# Mutating a helical minibinder against a cyanobacterial nucleic acid-binding protein

The target is a nucleic acid-binding protein from Cyanophyceae, or possibly one domain of it, and the binder is a 71-residue miniprotein with two helices.

Target sequence: MTVICNATPLINFAAIARLDILPAIFERIIIPQAVYDETTGSGFPGTPFVLQAIASGWLQVRPVATIAPIIPVELDDGEREAIALAIEIAERRILLDEREARQIAQRLGLQVMGTLGILLLAKNNQTIPQVRPILDNTMNVAQYWVSAALYAQVLQLAGEDI

Starting binder: RRRRRRRRRRRRRRRRRRIRRLLNKVLPLVIATLARGDDDDDDDESSSRFSISLRLFVLEALFVVKWLMDE

Backbone model:
Amino acid sequence: MTVICNATPLINFAAIARLDILPAIFERIIIPQAVYDETTGSGFPGTPFVLQAIASGWLQVRPVATIAPIIPVELDDGEREAIALAIEIAERRILLDEREARQIAQRLGLQVMGTLGILLLAKNNQTIPQVRPILDNTMNVAQYWVSAALYAQVLQLAGEDI
Amino acid sequence: RRRRRRRRRRRRRRRRRRIRRLLNKVLPLVIATLARGDDDDDDDESSSRFSISLRLFVLEALFVVKWLMDE
């Protein structure tokens, strides 16, 4: 299964040194140039893992040729390019975490999943034995904020609410 | 060869049960979410690294089930 990926899901898993979860679920992940630029920019501790993922062949950088005018200019460059790339290569599956970008992608008919959905999918596929420790690291190390109500709901759906 | 086929059937059956358990948890939440009329989308604010709202995650969980069933 191939997916297009924005920066936020990539950053979350790279920051906690768990990029390995992604190729265990998705056979190939494609990122636009802007996502590559953002995740290999100065100061990101996860950059070596991103570069290794590219060298391993499961993470592919693909420049987008044209950004469709229907995609709002207010979105981050990575988000705009990820949505545009999905349309351009007719890949319906996209990984996005930001609320507005997700809504736009869904209105364009794309199938959207974010970091929390990936964890739930990974648990159900038995790629990970528990969501809780990875979710905790994502919140604490990658600084990905999750409300108390959402945290409880994720764990309830994962069967870890005790 | 016979053992391989039997082991594959058992793995598929266990996988279907896991997906069904998830679906059974997700469907009531989706139904409750749609019944509320949803003008209460939370605007938890403000950080660029915030996750999605609870309502949007409930709908995403249904897509997770769909992704699992398509595999």

The site is largely helical. It includes a hydrophobic surface formed by the target's Met113, Leu116, Leu120, Leu121, Leu150, Val154 and Leu157, with Arg99 and Arg102 at one border and Asn124 and Gln126 at another. The binder's second helix makes most of the starting contacts, while its first touches the region around Asn124 and Leu157.

Every structure and every effect on binding described here comes from computational prediction, not measurement. Each variant is compared with the template, meaning the best design up to that point, and mutations are always in the binder.

## Leucine 22 to isoleucine, leucine 54 to alanine

This pair is predicted to destabilize the complex severely. In the template, Leu22 in the first helix rests against the target's Leu120 and Leu157, and Leu54 in the second against Leu150 and Gln153. The variant cannot be placed reliably, so its contacts are unknown. Isoleucine changes the side chain's shape and alanine removes most of it, so either could loosen the hydrophobic fit.

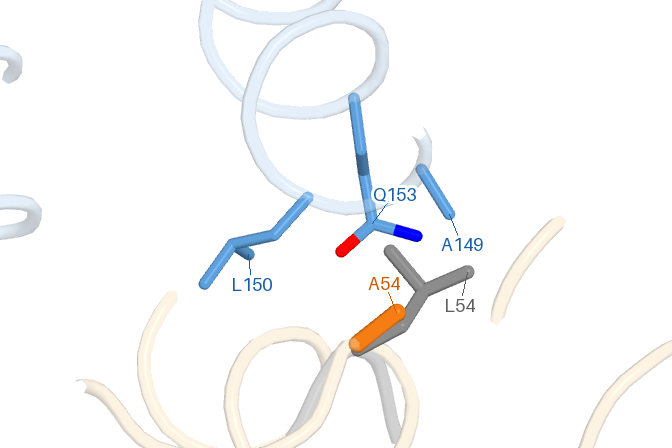
Leucine 54 to alanine near Ala149, Leu150 and Gln153, with the old side chain gray, the new one orange and target residues blue. The close-ups each come from a single predicted structure, whose polar contacts are dashed; the text goes by what most predictions agree on, which may be fewer bonds.

## Arginine 15 to leucine, phenylalanine 50 to histidine

The predicted effect is negative. Position 15, in the first helix, only grazes the target with either residue. His50, early in the second helix, keeps phenylalanine's contact with the target's Trp145, though with a more polar ring. Elsewhere, the binder's Lys25 gains a hydrogen bond, but its Arg18 loses a backbone hydrogen bond to the target's Asn124 and its Leu29 leaves Leu157, losses that may explain the decline.

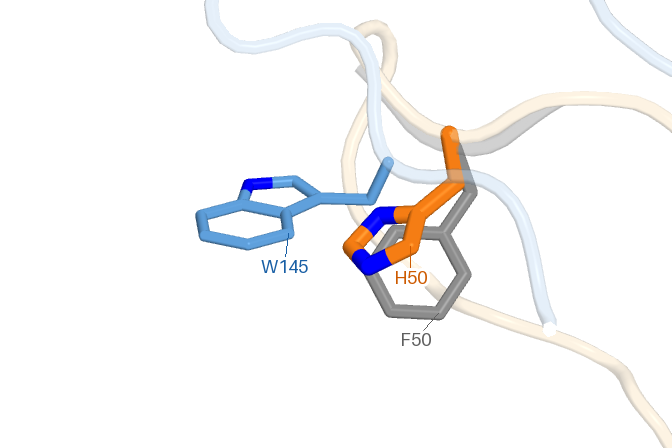
Phenylalanine 50 to histidine beside the target's Trp145.

## Isoleucine 19 to valine, serine 53 to glutamate

This variant outperforms the starting design in silico and becomes the template. Position 19, in the first helix, stays at the fringe of the target's Asn124. In the second helix, Ser53 has no lasting partner, whereas the longer Glu53 reaches Leu150. The binder also shifts: its Arg49 gives up hydrogen bonds to the target's Asn12, Ala142 and Trp145, while its Ile52 settles against Arg99 and Gln103 and its Leu56 against Gln103. The new seating may matter as much as either side chain.

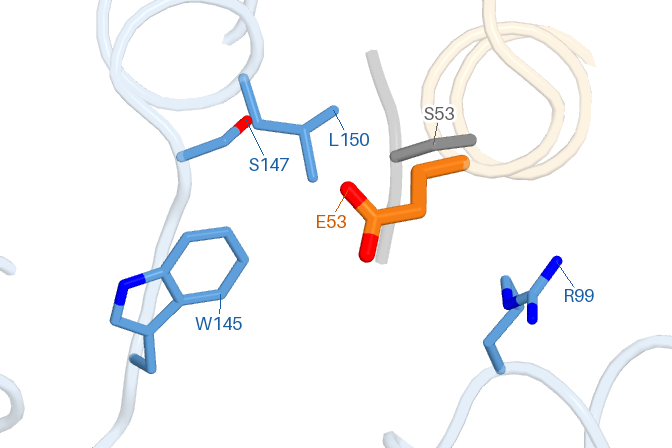
Serine 53 to glutamate with the target's Arg99, Trp145, Ser147 and Leu150.

## Leucine 29 to histidine, leucine 56 to tyrosine

Here the predicted effect is strongly negative. Leu29 in the first helix lies against the target's Gln153 and Leu157, which histidine only skims. Tyr56 trades leucine's nonpolar contact with Gln103 for a hydrogen bond, and the binder's Ile52 loses its hold on Arg99 and Gln103. The added bond seems poor compensation for the lost packing.

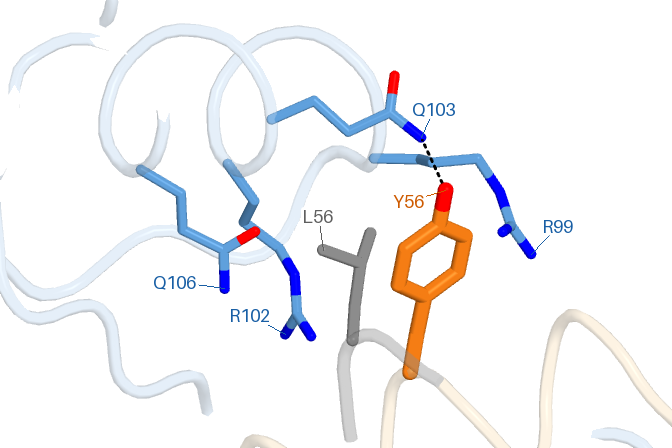
Leucine 56 to tyrosine among the target's Arg99, Arg102, Gln103 and Gln106.

## Arginine 9 to glycine, isoleucine 52 to arginine

The variant underperforms in silico. Position 9 has no stable target contact either way, although glycine tends to weaken a helix. Ile52 leans on the target's Arg99 and Gln103, but Arg52 finds no regular partner, and the binder's Leu29 also slips off Gln153 and Leu157. Repulsion from Arg99 could contribute in this setting.

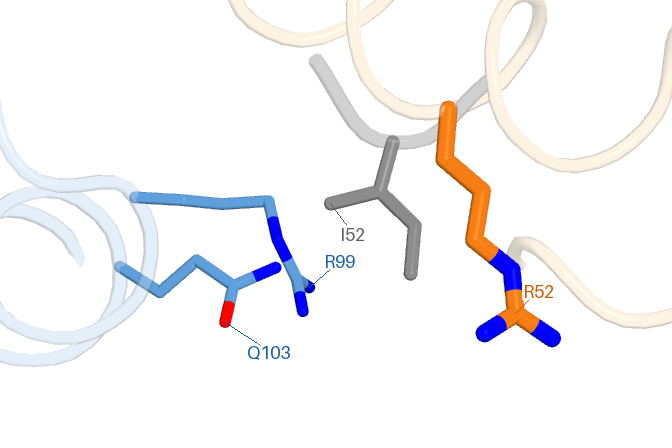
Isoleucine 52 to arginine near the target's Arg99 and Gln103.

## Valine 19 to phenylalanine, phenylalanine 63 to tryptophan, leucine 68 to phenylalanine

Together these are predicted to destabilize the complex greatly, leaving no trustworthy binding mode. Val19 only brushes the target's Asn124. Late in the second helix, Phe63 covers Arg93, Gln111, Val112 and Met113, and Leu68 meets Leu121 and Asn124. All three replacements are larger, so crowding is plausible, but it cannot be assigned to one position.

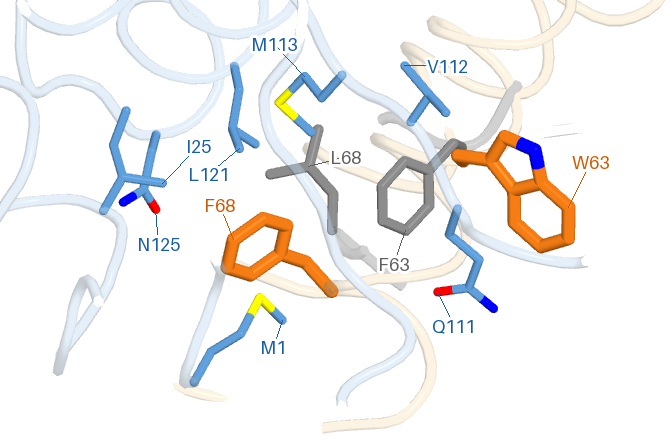
Leucine 68 to phenylalanine and phenylalanine 63 to tryptophan near the target's Gln111, Val112, Met113 and Leu121.

## Leucine 29 to phenylalanine, phenylalanine 50 to glutamate, glutamate 71 to glutamine

These mutations are predicted to stabilize the complex, and all three enter the template. Phe29 keeps leucine's partners, the target's Gln153 and Leu157, and offers them a broader nonpolar face. Phe50 has no consistent contact in the shifted pose, whereas Glu50 meets Ala149. The terminal residue 71 remains only lightly associated with Met1. The binder's Leu56 additionally reaches Arg102, and its Leu59 reaches Gln106. No single mutation can be credited.

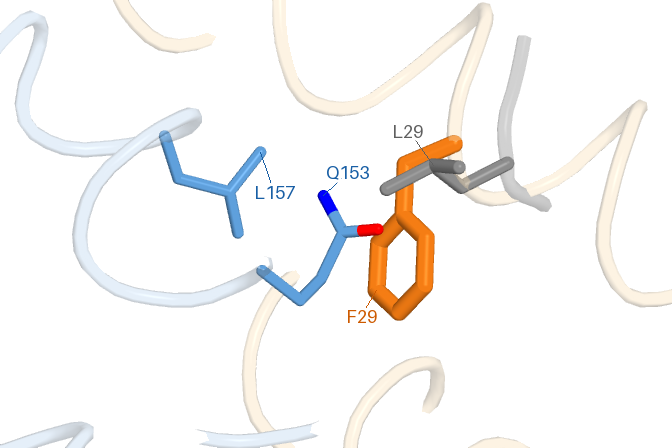
Leucine 29 to phenylalanine beside the target's Gln153 and Leu157.

## Arginine 3 to serine, arginine 49 to glutamate, leucine 56 to aspartate

The predicted effect is neutral, so the template stands. Position 3 has no steady partner before or after. Arg49, early in the second helix, sits close to the target's like-charged Arg99, and Glu49 drops that contact. Asp56 replaces leucine's broad contact across Arg99, Arg102 and Gln103 with a salt bridge to Arg99 and a backbone hydrogen bond to Arg102. Better charge pairing may simply offset lost packing.

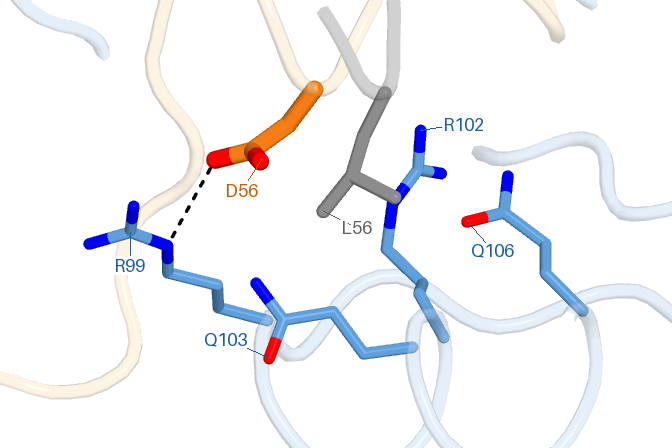
Leucine 56 to aspartate with the target's Arg99, Arg102, Gln103 and Gln106.

## Arginine 36 to methionine, arginine 49 to glutamate, serine 51 to isoleucine

In silico, this variant is level with the template and is not kept. Positions 36 and 51 make no lasting target contact with either residue. Glu49 now turns the like-charge encounter with the target's Arg99 into a salt bridge. That sounds favorable, yet no net gain appears, perhaps because water competes well for charges at an interface's edge.

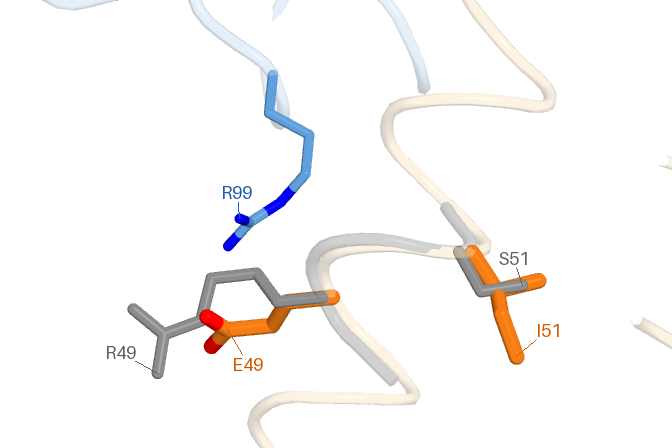
Arginine 49 to glutamate and serine 51 to isoleucine, with the target's Arg99.

## Isoleucine 52 to arginine, leucine 56 to aspartate, aspartate 70 to glutamate

Predicted stability is essentially unchanged, and the template stays. Arg52 touches the target's Arg99 despite their like charges, but loses isoleucine's contact with Gln103. Asp56 again exchanges leucine's packing for a salt bridge to Arg99, possibly easing that repulsion. Position 70, at the end of the second helix, remains unengaged.

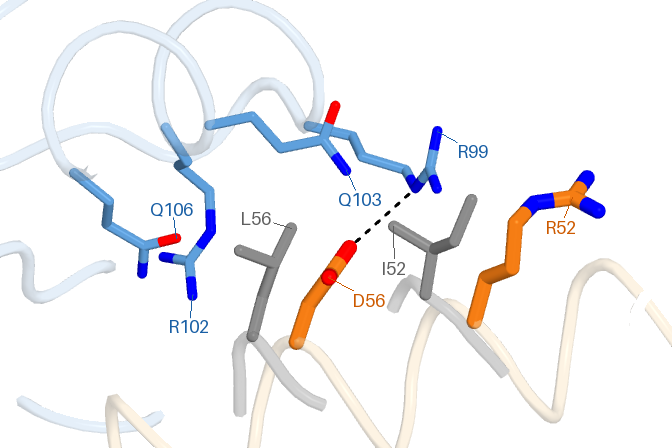
Leucine 56 to aspartate and isoleucine 52 to arginine near the target's Arg99, Arg102, Gln103 and Gln106.

## Leucine 56 to aspartate, aspartate 70 to glutamate

This pair underperforms the template in silico. Glu70 again lacks a partner, and Asp56 only skims the target's Arg99, Arg102 and Gln103, with no salt bridge to replace leucine's packing. The binder's Ile52 also moves from Arg99 and Gln103 to Arg102. The preceding variant differs only by Arg52, so that arginine appears helpful alongside Asp56: a mutation's effect depends on its neighbors.

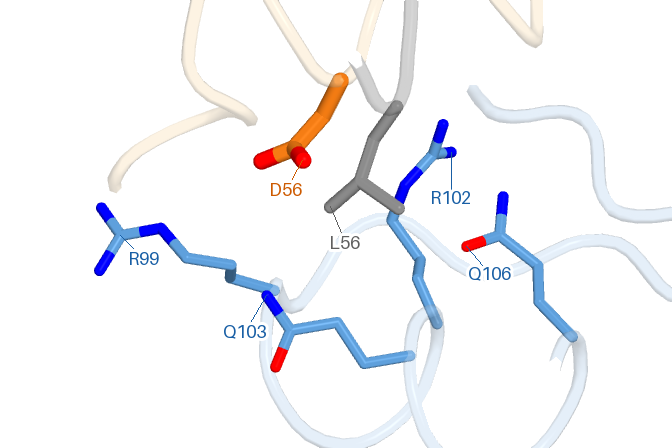
Leucine 56 to aspartate facing the target's Arg99, Arg102, Gln103 and Gln106.

## Arginine 49 to glutamate, isoleucine 52 to arginine, phenylalanine 57 to leucine

The combination is predicted to destabilize the complex. Glu49 forms a salt bridge with the target's Arg99, but Arg52 puts a positive charge nearby and loses isoleucine's packing. Phe57, in the middle of the second helix, spans Leu116, Leu150, Gln153, Val154 and Leu157, and the smaller leucine no longer reaches Leu116. The binder's Leu22 and Val26 also leave Leu157, suggesting a looser hydrophobic core to the interface.

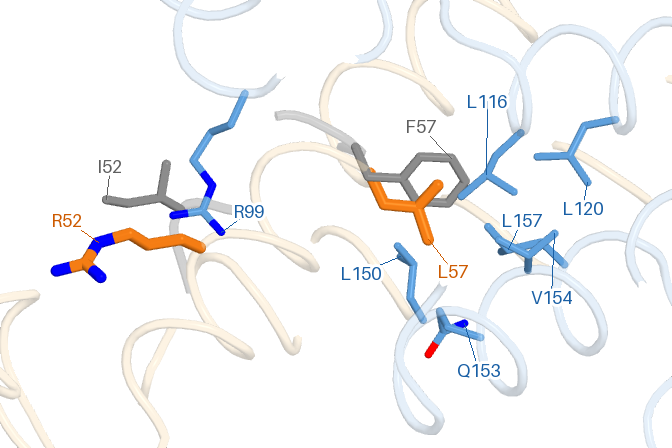
Phenylalanine 57 to leucine and isoleucine 52 to arginine, with the target's Arg99, Leu116, Leu150, Val154 and Leu157.

## Arginine 18 to lysine, arginine 49 to tyrosine

The predicted effect of these two is negative. Arg18, in the first helix, hydrogen-bonds to the target's Asn124 and Gln126. Lysine preserves most of this but loses the bond to the Asn124 backbone, perhaps because its amine lacks the reach of arginine's branched tip. Tyr49 also gives up the contact with Arg99, so either change could be responsible.

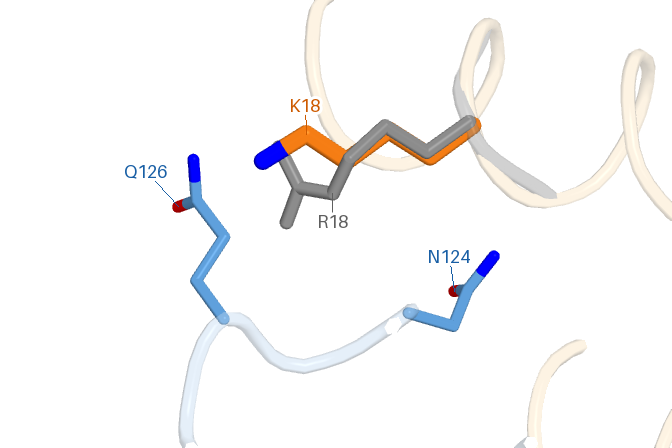
Arginine 18 to lysine beside the target's Asn124 and Gln126.

## Threonine 33 to valine, leucine 56 to aspartate

This variant also underperforms in silico. Position 33, in the first helix, has no regular target contact before or after. Asp56 makes only glancing contact with the target's Arg99, Arg102 and Gln103, and the binder's Ile52 leaves Arg99 and Gln103. Across the Asp56 variants, those with a salt bridge from it break even and those without one fall behind, which suggests leucine's packing is the more dependable choice.

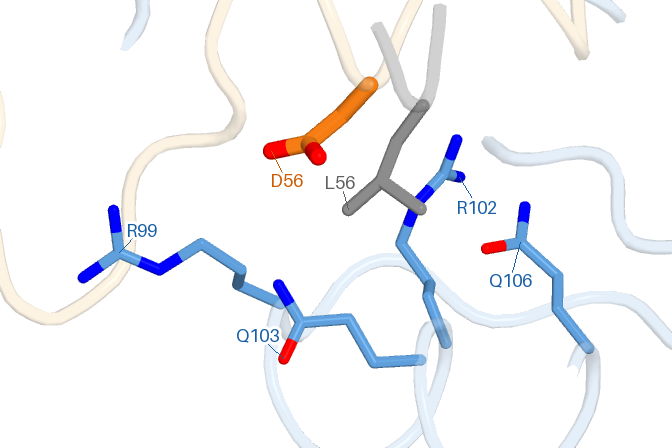
Leucine 56 to aspartate, shown against the target's Arg99, Arg102, Gln103 and Gln106.

## Arginine 18 to tyrosine, leucine 68 to phenylalanine

The predicted effect is large and negative, and the binder's placement becomes uncertain. Tyrosine is unlikely to reproduce Arg18's hydrogen bonds to the target's Asn124 and Gln126, and phenylalanine may not fit where Leu68 meets Leu121 and Asn124. Both variants carrying Phe68 fare very poorly, though neither isolates it.

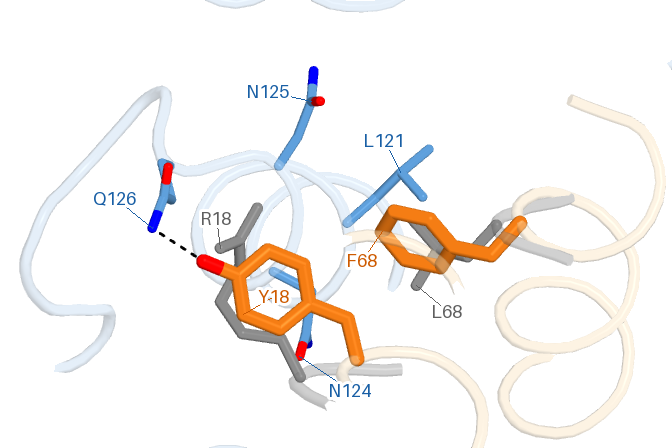
Arginine 18 to tyrosine and leucine 68 to phenylalanine around the target's Leu121, Asn124, Asn125 and Gln126.

## Phenylalanine 57 to histidine, valine 64 to methionine

These mutations are predicted to destabilize the complex sharply, and no dependable arrangement emerges. Histidine would put a polar ring where Phe57 sits among the target's leucines and Val154. Further along the second helix, Val64 fits against Met113, Gly117 and Leu121, where the longer methionine may lack room.

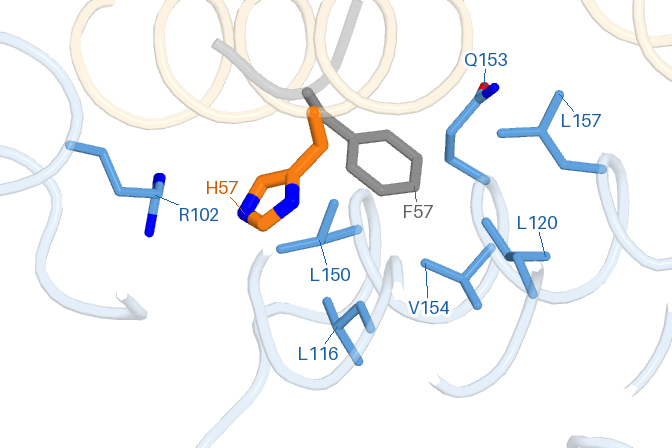
Phenylalanine 57 to histidine among the target's Leu116, Leu120, Leu150, Gln153, Val154 and Leu157.

## Leucine 22 to valine, arginine 49 to isoleucine

The variant underperforms in silico. The shorter Val22 loses leucine's contact with the target's Leu157 and merely brushes Asn124. Ile49 stays against Arg99 without the like charge, while the binder's Glu50 leaves Ala149. Lost packing plausibly outweighs any electrostatic relief.

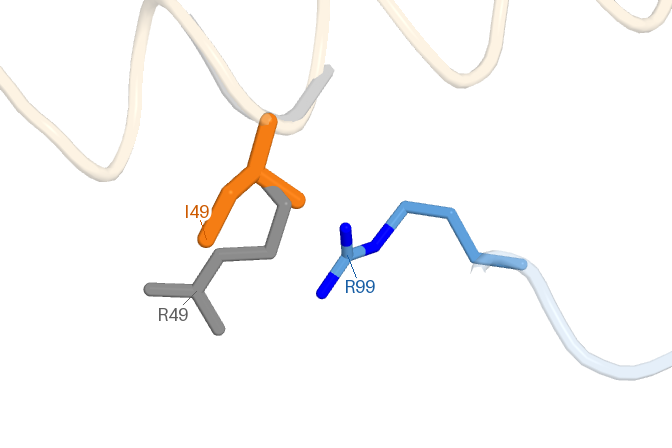
Arginine 49 to isoleucine beside the target's Arg99.

## The resulting design

The best design carries isoleucine 19 to valine, leucine 29 to phenylalanine, phenylalanine 50 to glutamate, serine 53 to glutamate and glutamate 71 to glutamine. It far outperforms the starting binder in silico, and its interface is predicted with confidence.

Final binder: RRRRRRRRRRRRRRRRRRVRRLLNKVLPFVIATLARGDDDDDDDESSSRESIELRLFVLEALFVVKWLMDQ

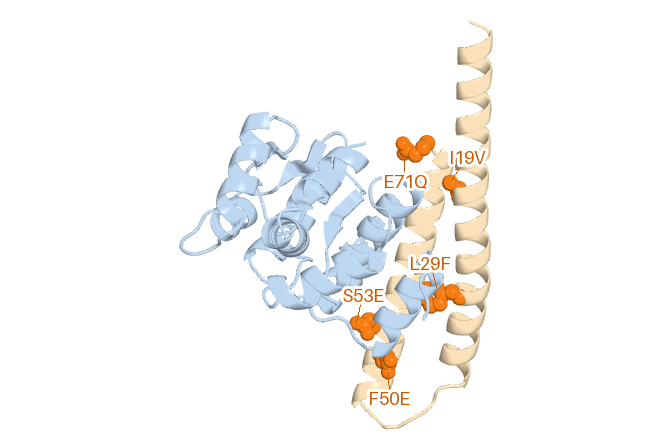
The final complex, with the target pale blue, the binder pale orange and side chains that differ from the start as orange spheres.

## What this target wants from a binder

The predictions favor nonpolar coverage of the target's hydrophobic surface. On the binder, that means a large aromatic at 57, leucine at 22, and Val26 and Phe29 against the target's Leu157. Further along, Phe63, a compact Val64, Trp67 and Leu68 cover the region around Met113 and Leu121.

At the borders, the favored binder has Arg18 hydrogen-bonding to the target's Asn124 and Gln126, Glu53 to Ser147, and Glu60 pairing with Arg102. Glu60 and Trp67 are never mutated, so their importance is inferred from contacts alone. Near the target's Arg99, the nonpolar Ile52 and Leu56 serve well, and variants adding salt bridges there at best break even.

The predictions argue against polar rings at 29 and 57, smaller residues at 22, 54 and 57, and bulkier ones at 63, 64 and 68. Each warning rests on combined mutations, so the individual costs remain uncertain.